Engineer: The target is bacterial 3-dehydroquinate dehydratase, with this sequence: MTDSTPPQIVGVIFSAADLKRAVRMRNPPDLFELRLDALVPDLDSVKREIQKLRAPLIITARHPREGGVNQLAPGRRRALLREFLPHAAYVDIELRSGRASAAILKAARAQNIRTIVSFHDFKGTPGAAKLTTIVRTAKSLGADLVKIATTTDTAAQLKTLLDFFEAHRGKMKLAAMGMGRFGRTARLWCARHGSVLNYAHPGTPRVDGQLSVAQWRRALK
The starting nanobody, numbered sequentially along the chain as the target is, reads: QVQLVESGGGLVQAGGSLRLSCAASGFTSSRIIMGWYRQAPGKEREFVAAIIWSSGSTYYADSVKGRFTISRDNAKNTVYLQMNSLKPEDTAVYYCAVDRALFSLTDPRGSYWGQGTQVTVSS

Structure prediction before any mutation:
Amino acid sequence: MTDSTPPQIVGVIFSAADLKRAVRMRNPPDLFELRLDALVPDLDSVKREIQKLRAPLIITARHPREGGVNQLAPGRRRALLREFLPHAAYVDIELRSGRASAAILKAARAQNIRTIVSFHDFKGTPGAAKLTTIVRTAKSLGADLVKIATTTDTAAQLKTLLDFFEAHRGKMKLAAMGMGRFGRTARLWCARHGSVLNYAHPGTPRVDGQLSVAQWRRALK
Amino acid sequence: QVQLVESGGGLVQAGGSLRLSCAASGFTSSRIIMGWYRQAPGKEREFVAAIIWSSGSTYYADSVKGRFTISRDNAKNTVYLQMNSLKPEDTAVYYCAVDRALFSLTDPRGSYWGQGTQVTVSS
Repeated sequence: MTDSTPPQIVGVIFSAADLKRAVRMRNPPDLFELRLDALVPDLDSVKREIQKLRAPLIITARHPREGGVNQLAPGRRRALLREFLPHAAYVDIELRSGRASAAILKAARAQNIRTIVSFHDFKGTPGAAKLTTIVRTAKSLGADLVKIATTTDTAAQLKTLLDFFEAHRGKMKLAAMGMGRFGRTARLWCARHGSVLNYAHPGTPRVDGQLSVAQWRRALK
Repeated sequence: QVQLVESGGGLVQAGGSLRLSCAASGFTSSRIIMGWYRQAPGKEREFVAAIIWSSGSTYYADSVKGRFTISRDNAKNTVYLQMNSLKPEDTAVYYCAVDRALFSLTDPRGSYWGQGTQVTVSS
């Protein structure tokens, strides 16, 4: 694992302004994430500009209960993913959406597009047994990468997340990140210990502890 | 469809240099990543270096930083791996690969791989 690819920085595109900035970047992050749920008001602009993005894409239509915006119905979210899938290096599917997304997962496999199965807990950090079950379930759905984001407001929550990451980081492609009071601490520690995807905010953090692309580059050099 | 042809492997003494080439044909998108992986006998295939075609951004495994340089020639659809200060532990079959996704861990699903070129570094 020591000679695996370095940790990757993901620049999140959450708005038309983010898209405009991303298209003009001469030194783009390792990947861009298109938050299609947030970009619904600007889809015509996205379609016009998407070929100008100079890094591989993660395509995401985030579930409302896991931080998605614009209150999109499941069918709308699936339609957005299906439309943009040909542009993707990765498609992000929430664990809770797994069965309902079977057709998207099949389409991704047919186009050699890799799958991120994601889990978000904005209230705390599940215990080690539940985190292990989450990973096992994600792998059974065919996940190429598992992404886990939990709230780390207490030292105990932080310890639980870091211990879990340490126990699993060598066994799969895993991205782990914290939110809240110890969110930045958790993100930096996990990234330095092999978390494969490290999400950068577009200029204003949406979740406590998020770093910018510049901050990530400084932290990971 | 997509074809990858490696060349430049061979036998070299420790401290020496080799330049690997990978000519690619049949790809239609600039949003690809090309790279080099290697596999020593009895070991897992491991990442060596990659370049994002559209941006020119480069990535290296820690074990080769400072010694290996990946580069590209857009006109020839070719990537190169310049390997300097070679060590016996660099002995492996080197594979060129192309994918839509950045290579993070070895995952042969969906990638196009060359047949490999042997690099042997003698002491």

Analyst: Everything here is computed, not measured: the structures are modelled, and each verdict on binding comes from how a model scores the interface.

Engineer: The first design is R31N + R109Y, with the starting nanobody as the template. R31, in CDR1, hydrogen-bonds through its side chain to the backbone of target I50 and packs against target A55 and L57. R109, in CDR3, forms a salt bridge with target D144, and its backbone hydrogen-bonds to target R114. Does the R31N + R109Y variant lose affinity for the target?

Analyst: Yes, a large loss is predicted, so the template stays. The model can't place this design with confidence, so there are no new contacts to read. A likely factor is charge: neither asparagine nor tyrosine can replace arginine's positive charge, which at 109 pairs with D144. The two changes can't be separated.

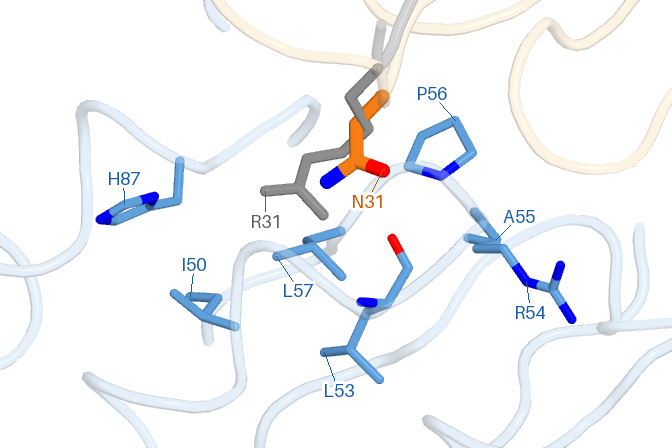
Close-up of R31N near target residues I50, L53, R54, A55, P56, L57 and H87, with the old side chain gray, the new one orange and the target blue. The close-ups each come from a single predicted structure, whose polar contacts are dashed; the discussion ignores those that don't recur across predictions.

Engineer: Next is S54V + R100K. S54, in CDR2, hydrogen-bonds to target R54 through both backbone and side chain, and packs on it. R100, in CDR3, hydrogen-bonds through its side chain to the backbone of target P86. Would the binder bind better or worse after S54V + R100K?

Analyst: Better, by prediction, and this design becomes the template. V54 keeps the backbone hydrogen bond to R54 and now packs on target A55 as well as R54. K100 packs on target A89, and its side chain hydrogen-bonds to the backbone of Q111 instead of P86. Valine's nonpolar side chain probably suits A55 better than serine's, though the pair shares the credit.

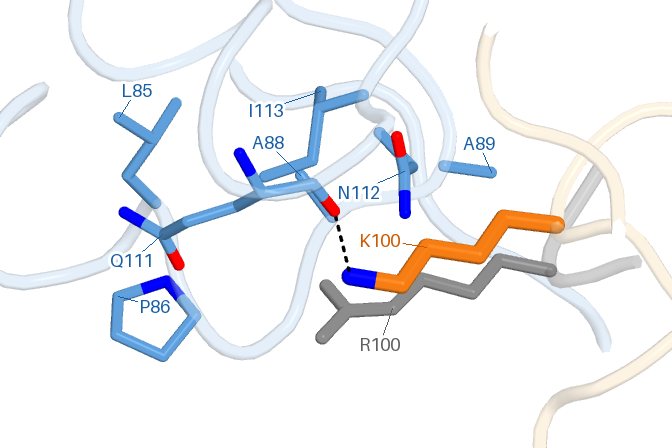
Close-up of R100K near target residues L85, P86, A88, A89, Q111, N112 and I113.

Engineer: Now S29F + S30R + G110Q. S29 and S30, in CDR1, have no steady target contact. G110, in CDR3, only grazes target N112 and R114. In the computational model, do these changes tighten or loosen the complex with the target?

Analyst: They loosen it severely, and the template is unchanged. No reliable pose emerges, and since the old residues did so little at the interface, their contacts don't explain the result.

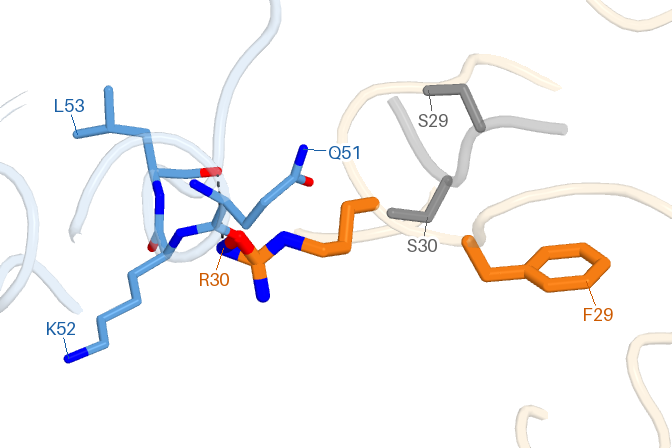
Close-up of S29F and S30R near target residues Q51, K52 and L53.

Engineer: The next design is F103W + S104P + G110L + Y112R, all in CDR3. F103 packs on target Y90, R114, L145 and K173. S104 lightly meets R114, G110 lightly meets N112 and R114, and Y112 hydrogen-bonds to N112. Does this set leave the binding affinity of the binder intact?

Analyst: Yes, predicted affinity is about the same, and the template is kept. W103 now packs on target T5 instead, while L110 packs on N112 and R114. P104 and R112 have no steady contact. Elsewhere, L102 loses its packing on P6, and R109 its backbone hydrogen bond to R114. The new nonpolar packing at 110 may offset some of these losses.

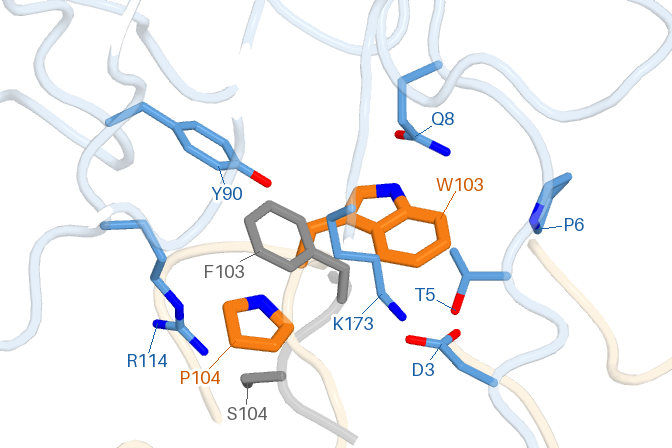
Close-up of F103W and S104P near target residues D3, T5, P6, Q8, Y90, R114 and K173.

Engineer: Then S55R + L102F + G110F. S55, in CDR2, lies lightly against target P28 and R54. L102, in CDR3, packs on P6 and Q8, and G110 is close to N112 and R114. True or false: these changes make the binder a weaker binder of the target?

Analyst: True; the model expects it to be much weaker, so the template stands. It offers no trustworthy pose. One plausible problem is that R55 brings a positive charge near the target's own R54, but the two phenylalanines may matter as much.

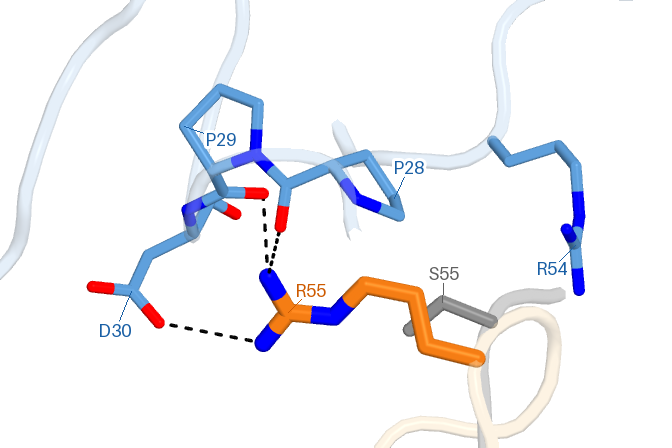
Close-up of S55R near target residues P28, P29, D30 and R54.

Engineer: Next, D99N + K100R + S104N, again in CDR3. D99 forms a salt bridge with target R114. K100 packs on A89 and hydrogen-bonds through its side chain to the backbone of Q111. S104 has a slight contact with R114. What is the impact on the binding strength of this binder?

Analyst: Predicted binding strength drops sharply, and the template remains. The new contacts can't be read, because the pose is uncertain. Asparagine has no negative charge to pair with R114, which probably hurts, but the design doesn't isolate that change.

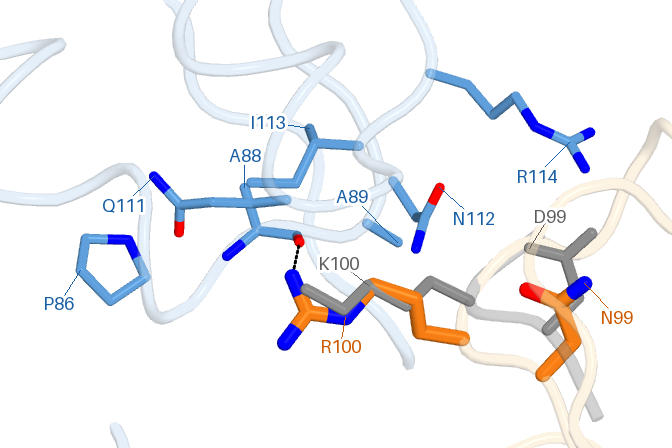
Close-up of D99N and K100R near target residues P86, A88, A89, Q111, N112, I113 and R114.

Engineer: Now S30R + S57N + S104G. S30, in CDR1, and S57, in CDR2, have no steady target contact, and S104, in CDR3, just reaches R114. Does this variant lose affinity for the target?

Analyst: No, it is predicted to gain affinity, and it becomes the new template. N57's side chain hydrogen-bonds to the backbone of target P28, and G104's backbone hydrogen-bonds to T5. R30 has no steady contact. Asparagine's longer polar side chain may be what lets position 57 take part, but the gain belongs to the whole set.

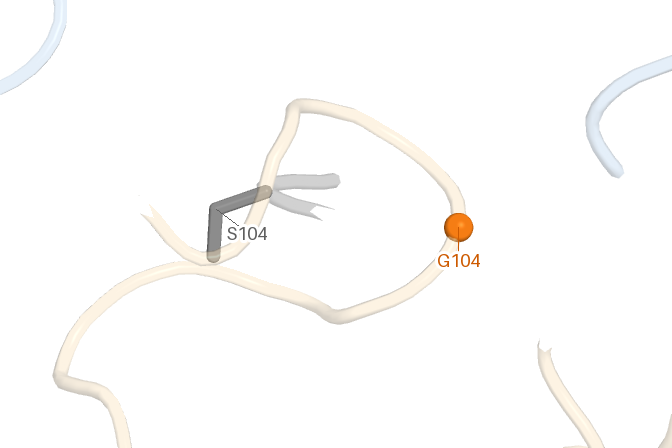
Close-up of S104G, with the old binder laid onto the new pose.

Engineer: The next design is I33G + S55Y + P108S. I33, in CDR1, packs on target P56; S55, in CDR2, packs on P28; and P108, in CDR3, is loosely placed by R114. Would the binder bind better or worse after these changes?

Analyst: Much worse, according to the model, so the template doesn't change. Its pose is too uncertain to interpret. Glycine has no side chain to pack on P56, a likely part of the cost, though all three changes arrive together.

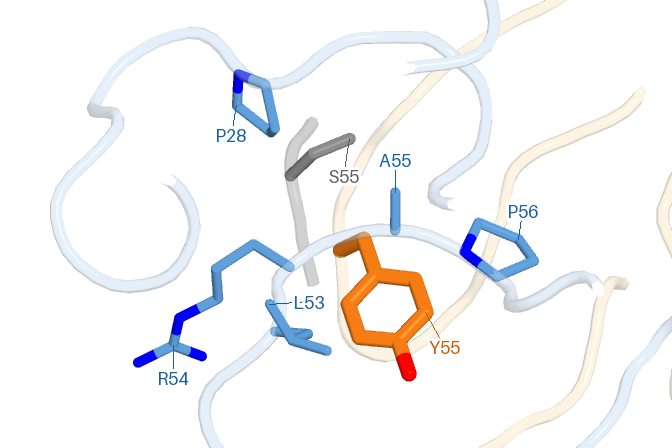
Close-up of S55Y near target residues P28, L53, R54, A55 and P56.

Engineer: Then R31N + D99G. In the template, R31's side chain hydrogen-bonds to the backbone of target I50 and L53 and packs on A55 and L57. D99 holds its salt bridge with R114. In the computational model, does R31N + D99G tighten or loosen the complex with the target?

Analyst: It loosens the modelled complex greatly, and the template is retained. The binder shifts on the target: N31 only brushes H87, and G99 has no steady contact. L102 and F103 gain packing on T5, and F103 also on V196, but K100 loses A89 and D107 loses its backbone hydrogen bond to R114. Losing the charge at both changed positions probably outweighs the new packing.

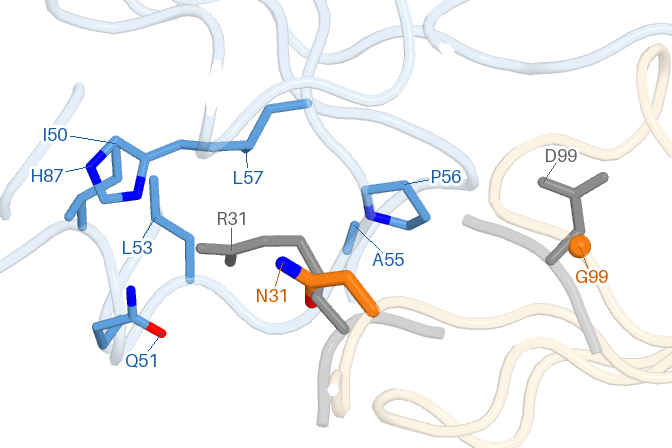
Close-up of R31N and D99G near target residues I50, Q51, L53, A55, P56, L57 and H87.

Engineer: Next is S29F + I32S + L105A + P108T. S29 and I32, in CDR1, have no steady target contact. L105, in CDR3, packs on target T5, Q8, Y90, L145 and V196, while P108 has a weak contact with R114. Do these changes leave the binding affinity of the binder intact?

Analyst: No, predicted affinity increases, and this design becomes the template. A105 gives up the leucine's packing, but its backbone hydrogen-bonds to target D3. F47, a framework residue, now packs on T5 and P6, and L102 gains T5. F29 and S32 still lack steady contacts, and T108 stays at the margin. The smaller side chain at 105 may leave room for this rearrangement, but no single change can be credited.

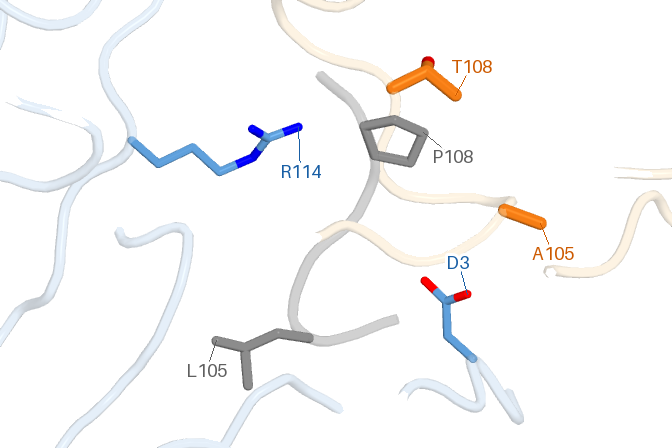
Close-up of L105A and P108T near target residues D3 and R114, with the old binder laid onto the new pose.

Engineer: Now G110Q + S111P, near the end of CDR3. G110 is lightly in touch with target N112, and S111 has no steady contact. True or false: G110Q + S111P makes the binder a weaker binder of the target?

Analyst: False; predicted binding barely shifts, and the template is kept. Neither new residue makes a steady contact. L102 gains packing on P6, but D107 loses its backbone hydrogen bond to R114 and moves from near D144 to near D3, another like charge. With so little contact at 110 and 111 before or after, a small effect is plausible.

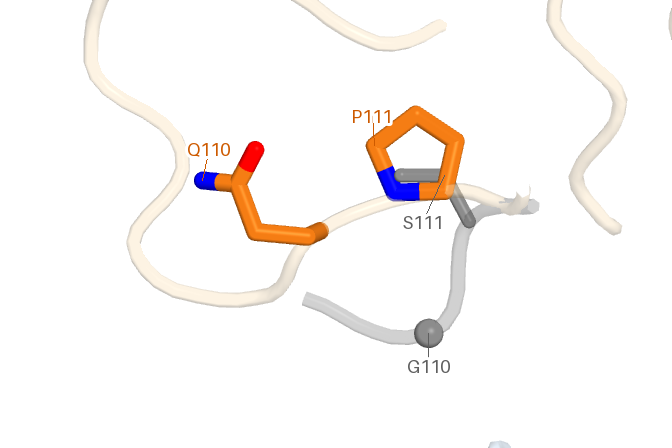
Close-up of G110Q and S111P, with the old binder laid onto the new pose.

Engineer: The next design is R31Q + N57Q + Y59L + T106V. R31 bonds to the I50 and L53 backbone and packs on A55, P56 and L57. N57's side chain hydrogen-bonds to the P28 backbone. Y59, in CDR2, hydrogen-bonds to target D30 and packs on D30 and P6. T106, in CDR3, hydrogen-bonds to D3 and packs on it. What is the impact on binding strength?

Analyst: A large decrease is predicted, so the template stays in place. The model doesn't settle on a dependable pose. Leucine and valine have nonpolar side chains that can't hydrogen-bond to D30 or D3, which may contribute, but the changes can't be ranked.

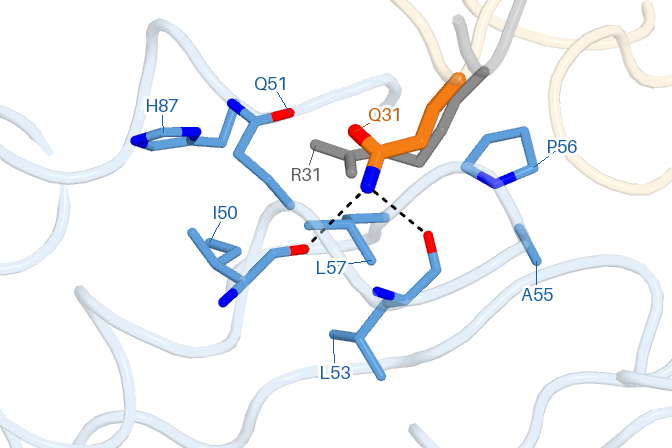
Close-up of R31Q near target residues I50, Q51, L53, A55, P56, L57 and H87.

Engineer: Then I33V + V54F + L102I + R109N. I33 packs on target P56. V54 packs on R54 and hydrogen-bonds to it through its backbone. L102 packs on T5 and Q8. R109 has its salt bridge with D144, a side-chain hydrogen bond to the I113 backbone, and both packing and a backbone hydrogen bond on R114. Does this variant lose affinity for the target?

Analyst: Yes, a great deal, by prediction, and the template is unchanged. V33 is only marginally in contact with P56. F54 packs on L53 and R54 without the backbone hydrogen bond, I102 keeps only Q8, and N109 keeps only its backbone hydrogen bond to R114. R30 also loses its side-chain hydrogen bond to the Q51 backbone. The clearest likely cost is at 109, where uncharged asparagine can't form the salt bridge with D144.

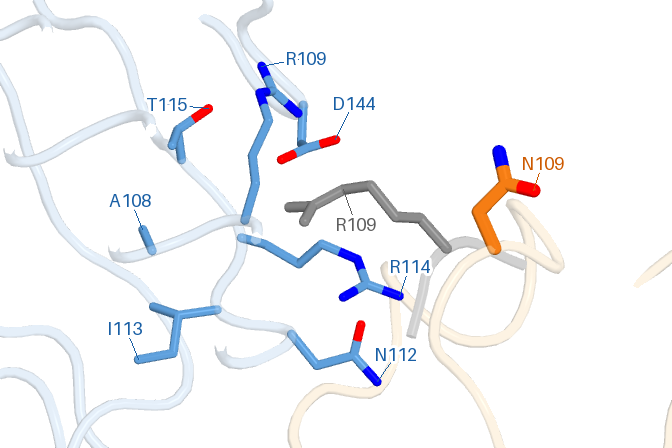
Close-up of R109N near target residues A108, R109, N112, I113, R114, T115 and D144.

Engineer: Next, V54S + N57S + A105L. V54 contacts R54 as before, N57's side chain bonds to the P28 backbone, and A105's backbone hydrogen-bonds to D3. Would the binder bind better or worse after these changes?

Analyst: Far worse, the model predicts, and the template stands. S54 still packs on R54 and hydrogen-bonds to its backbone, S57 switches to D30, and L105 keeps D3, adds a backbone hydrogen bond with S4 and packs on P6. L102 also gains P6. However, I33 loses P56, and F47 loses T5 and P6. The bulkier leucine may disturb that nonpolar packing, but the contacts don't fully explain so large a drop.

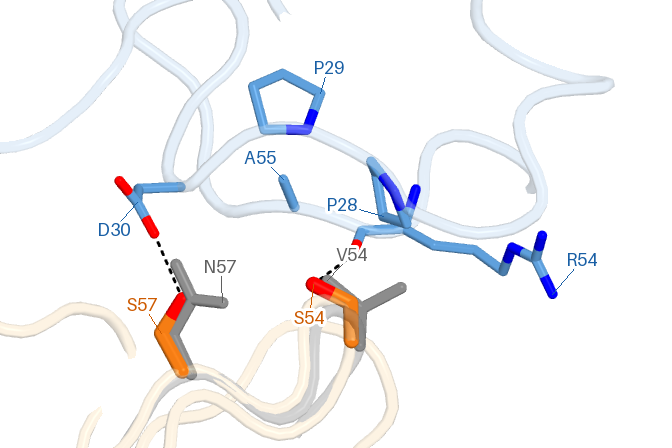
Close-up of V54S and N57S near target residues P28, P29, D30, R54 and A55, with the old binder laid onto the new pose.

Engineer: Now R31T + G104R + R109E + G110D. R31 and R109 have the contacts already described. G104 is lightly placed against target D3, T5 and K173, and G110 against N112. In the computational model, do these changes tighten or loosen the complex with the target?

Analyst: They loosen it drastically in the model, and the template remains. The pose shifts. T31 packs only on A89, and E109 has no steady contact. R104 packs on D3 and hydrogen-bonds to the backbone of R169 and M172, while D110's backbone hydrogen-bonds to R114. D99 now pairs with K173, but I33 loses P56. Reversing the charge at 109 probably hurts, since glutamate would repel D144 rather than pair with it.

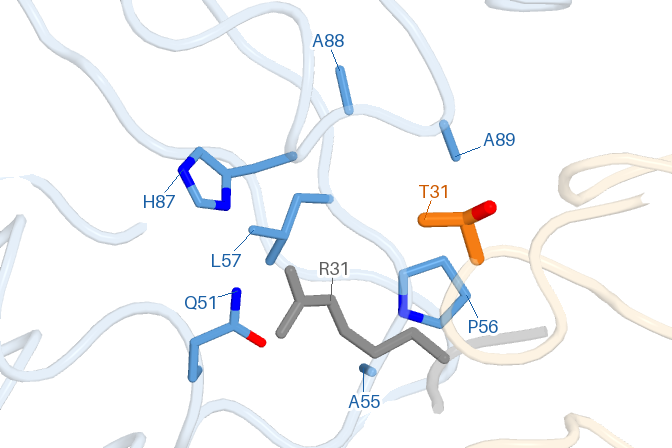
Close-up of R31T near target residues Q51, A55, P56, L57, H87, A88 and A89.

Engineer: Next is R30S + G104S. R30's side chain hydrogen-bonds to the backbone of target Q51, and G104 lies lightly by D3, T5 and K173. Does R30S + G104S leave the binding affinity of the binder intact?

Analyst: No, predicted affinity drops, plainly but not drastically, so the template is kept. S30 has no steady contact, and S104 touches the same residues as lightly as before. L102 gains P6, but F47 loses it, A105 loses its hydrogen bond to D3, and R109 loses the one to the I113 backbone. Serine's shorter side chain probably can't replace arginine's reach to Q51.

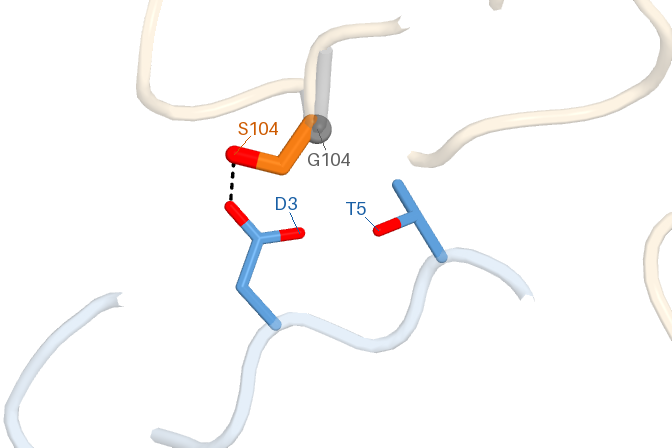
Close-up of G104S near target residues D3 and T5.

Engineer: Which design is best overall?

Analyst: The one that introduced S29F + I32S + L105A + P108T, which also carries S54V + R100K and S30R + S57N + S104G. It is predicted to bind far better than the starting nanobody. Its sequence is: QVQLVESGGGLVQAGGSLRLSCAASGFTFRRSIMGWYRQAPGKEREFVAAIIWVSGNTYYADSVKGRFTISRDNAKNTVYLQMNSLKPEDTAVYYCAVDKALFGATDTRGSYWGQGTQVTVSS

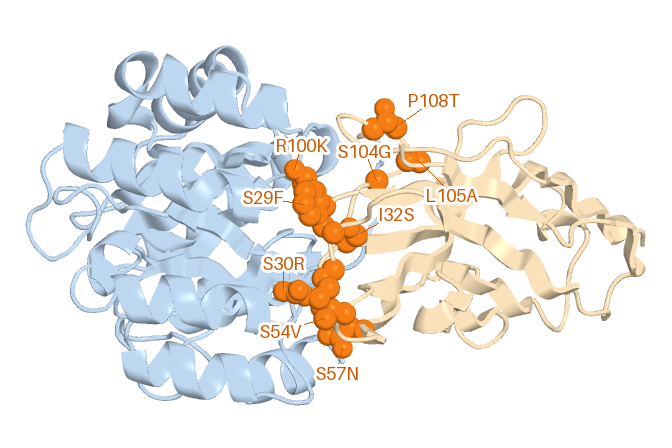
The whole final complex, with the target pale blue, the binder pale orange and the side chains that differ from the start shown as orange spheres.

Engineer: What does this target want from a binder?

Analyst: The predictions favor charge in the right places. At 31, keep arginine for the I50 and L53 backbone and the nonpolar patch around A55 to L57; every design with asparagine, glutamine or threonine there fares far worse. At 109, keep arginine opposite D144; tyrosine, asparagine and glutamate all appear in much weaker designs. At 99, keep aspartate for R114.

Around that, they favor nonpolar side chains at 33, 54 and 102, with isoleucine, valine and leucine the best seen. They also favor polar ones that reach P28, D30 and D3: asparagine at 57, tyrosine at 59 and threonine at 106. Lysine at 100, arginine at 30, glycine at 104 and alanine at 105 belong to the best design, while serine at 55 is safer than arginine or tyrosine.

Position 110 seems more tolerant: leucine and glutamine each appear in a design that holds steady, though glutamine also appears in a poor one. Avoid removing or reversing the key charges, and be wary of bulk at 55 and 105. Since every design combines changes, these are leads to test one at a time, not proven rules.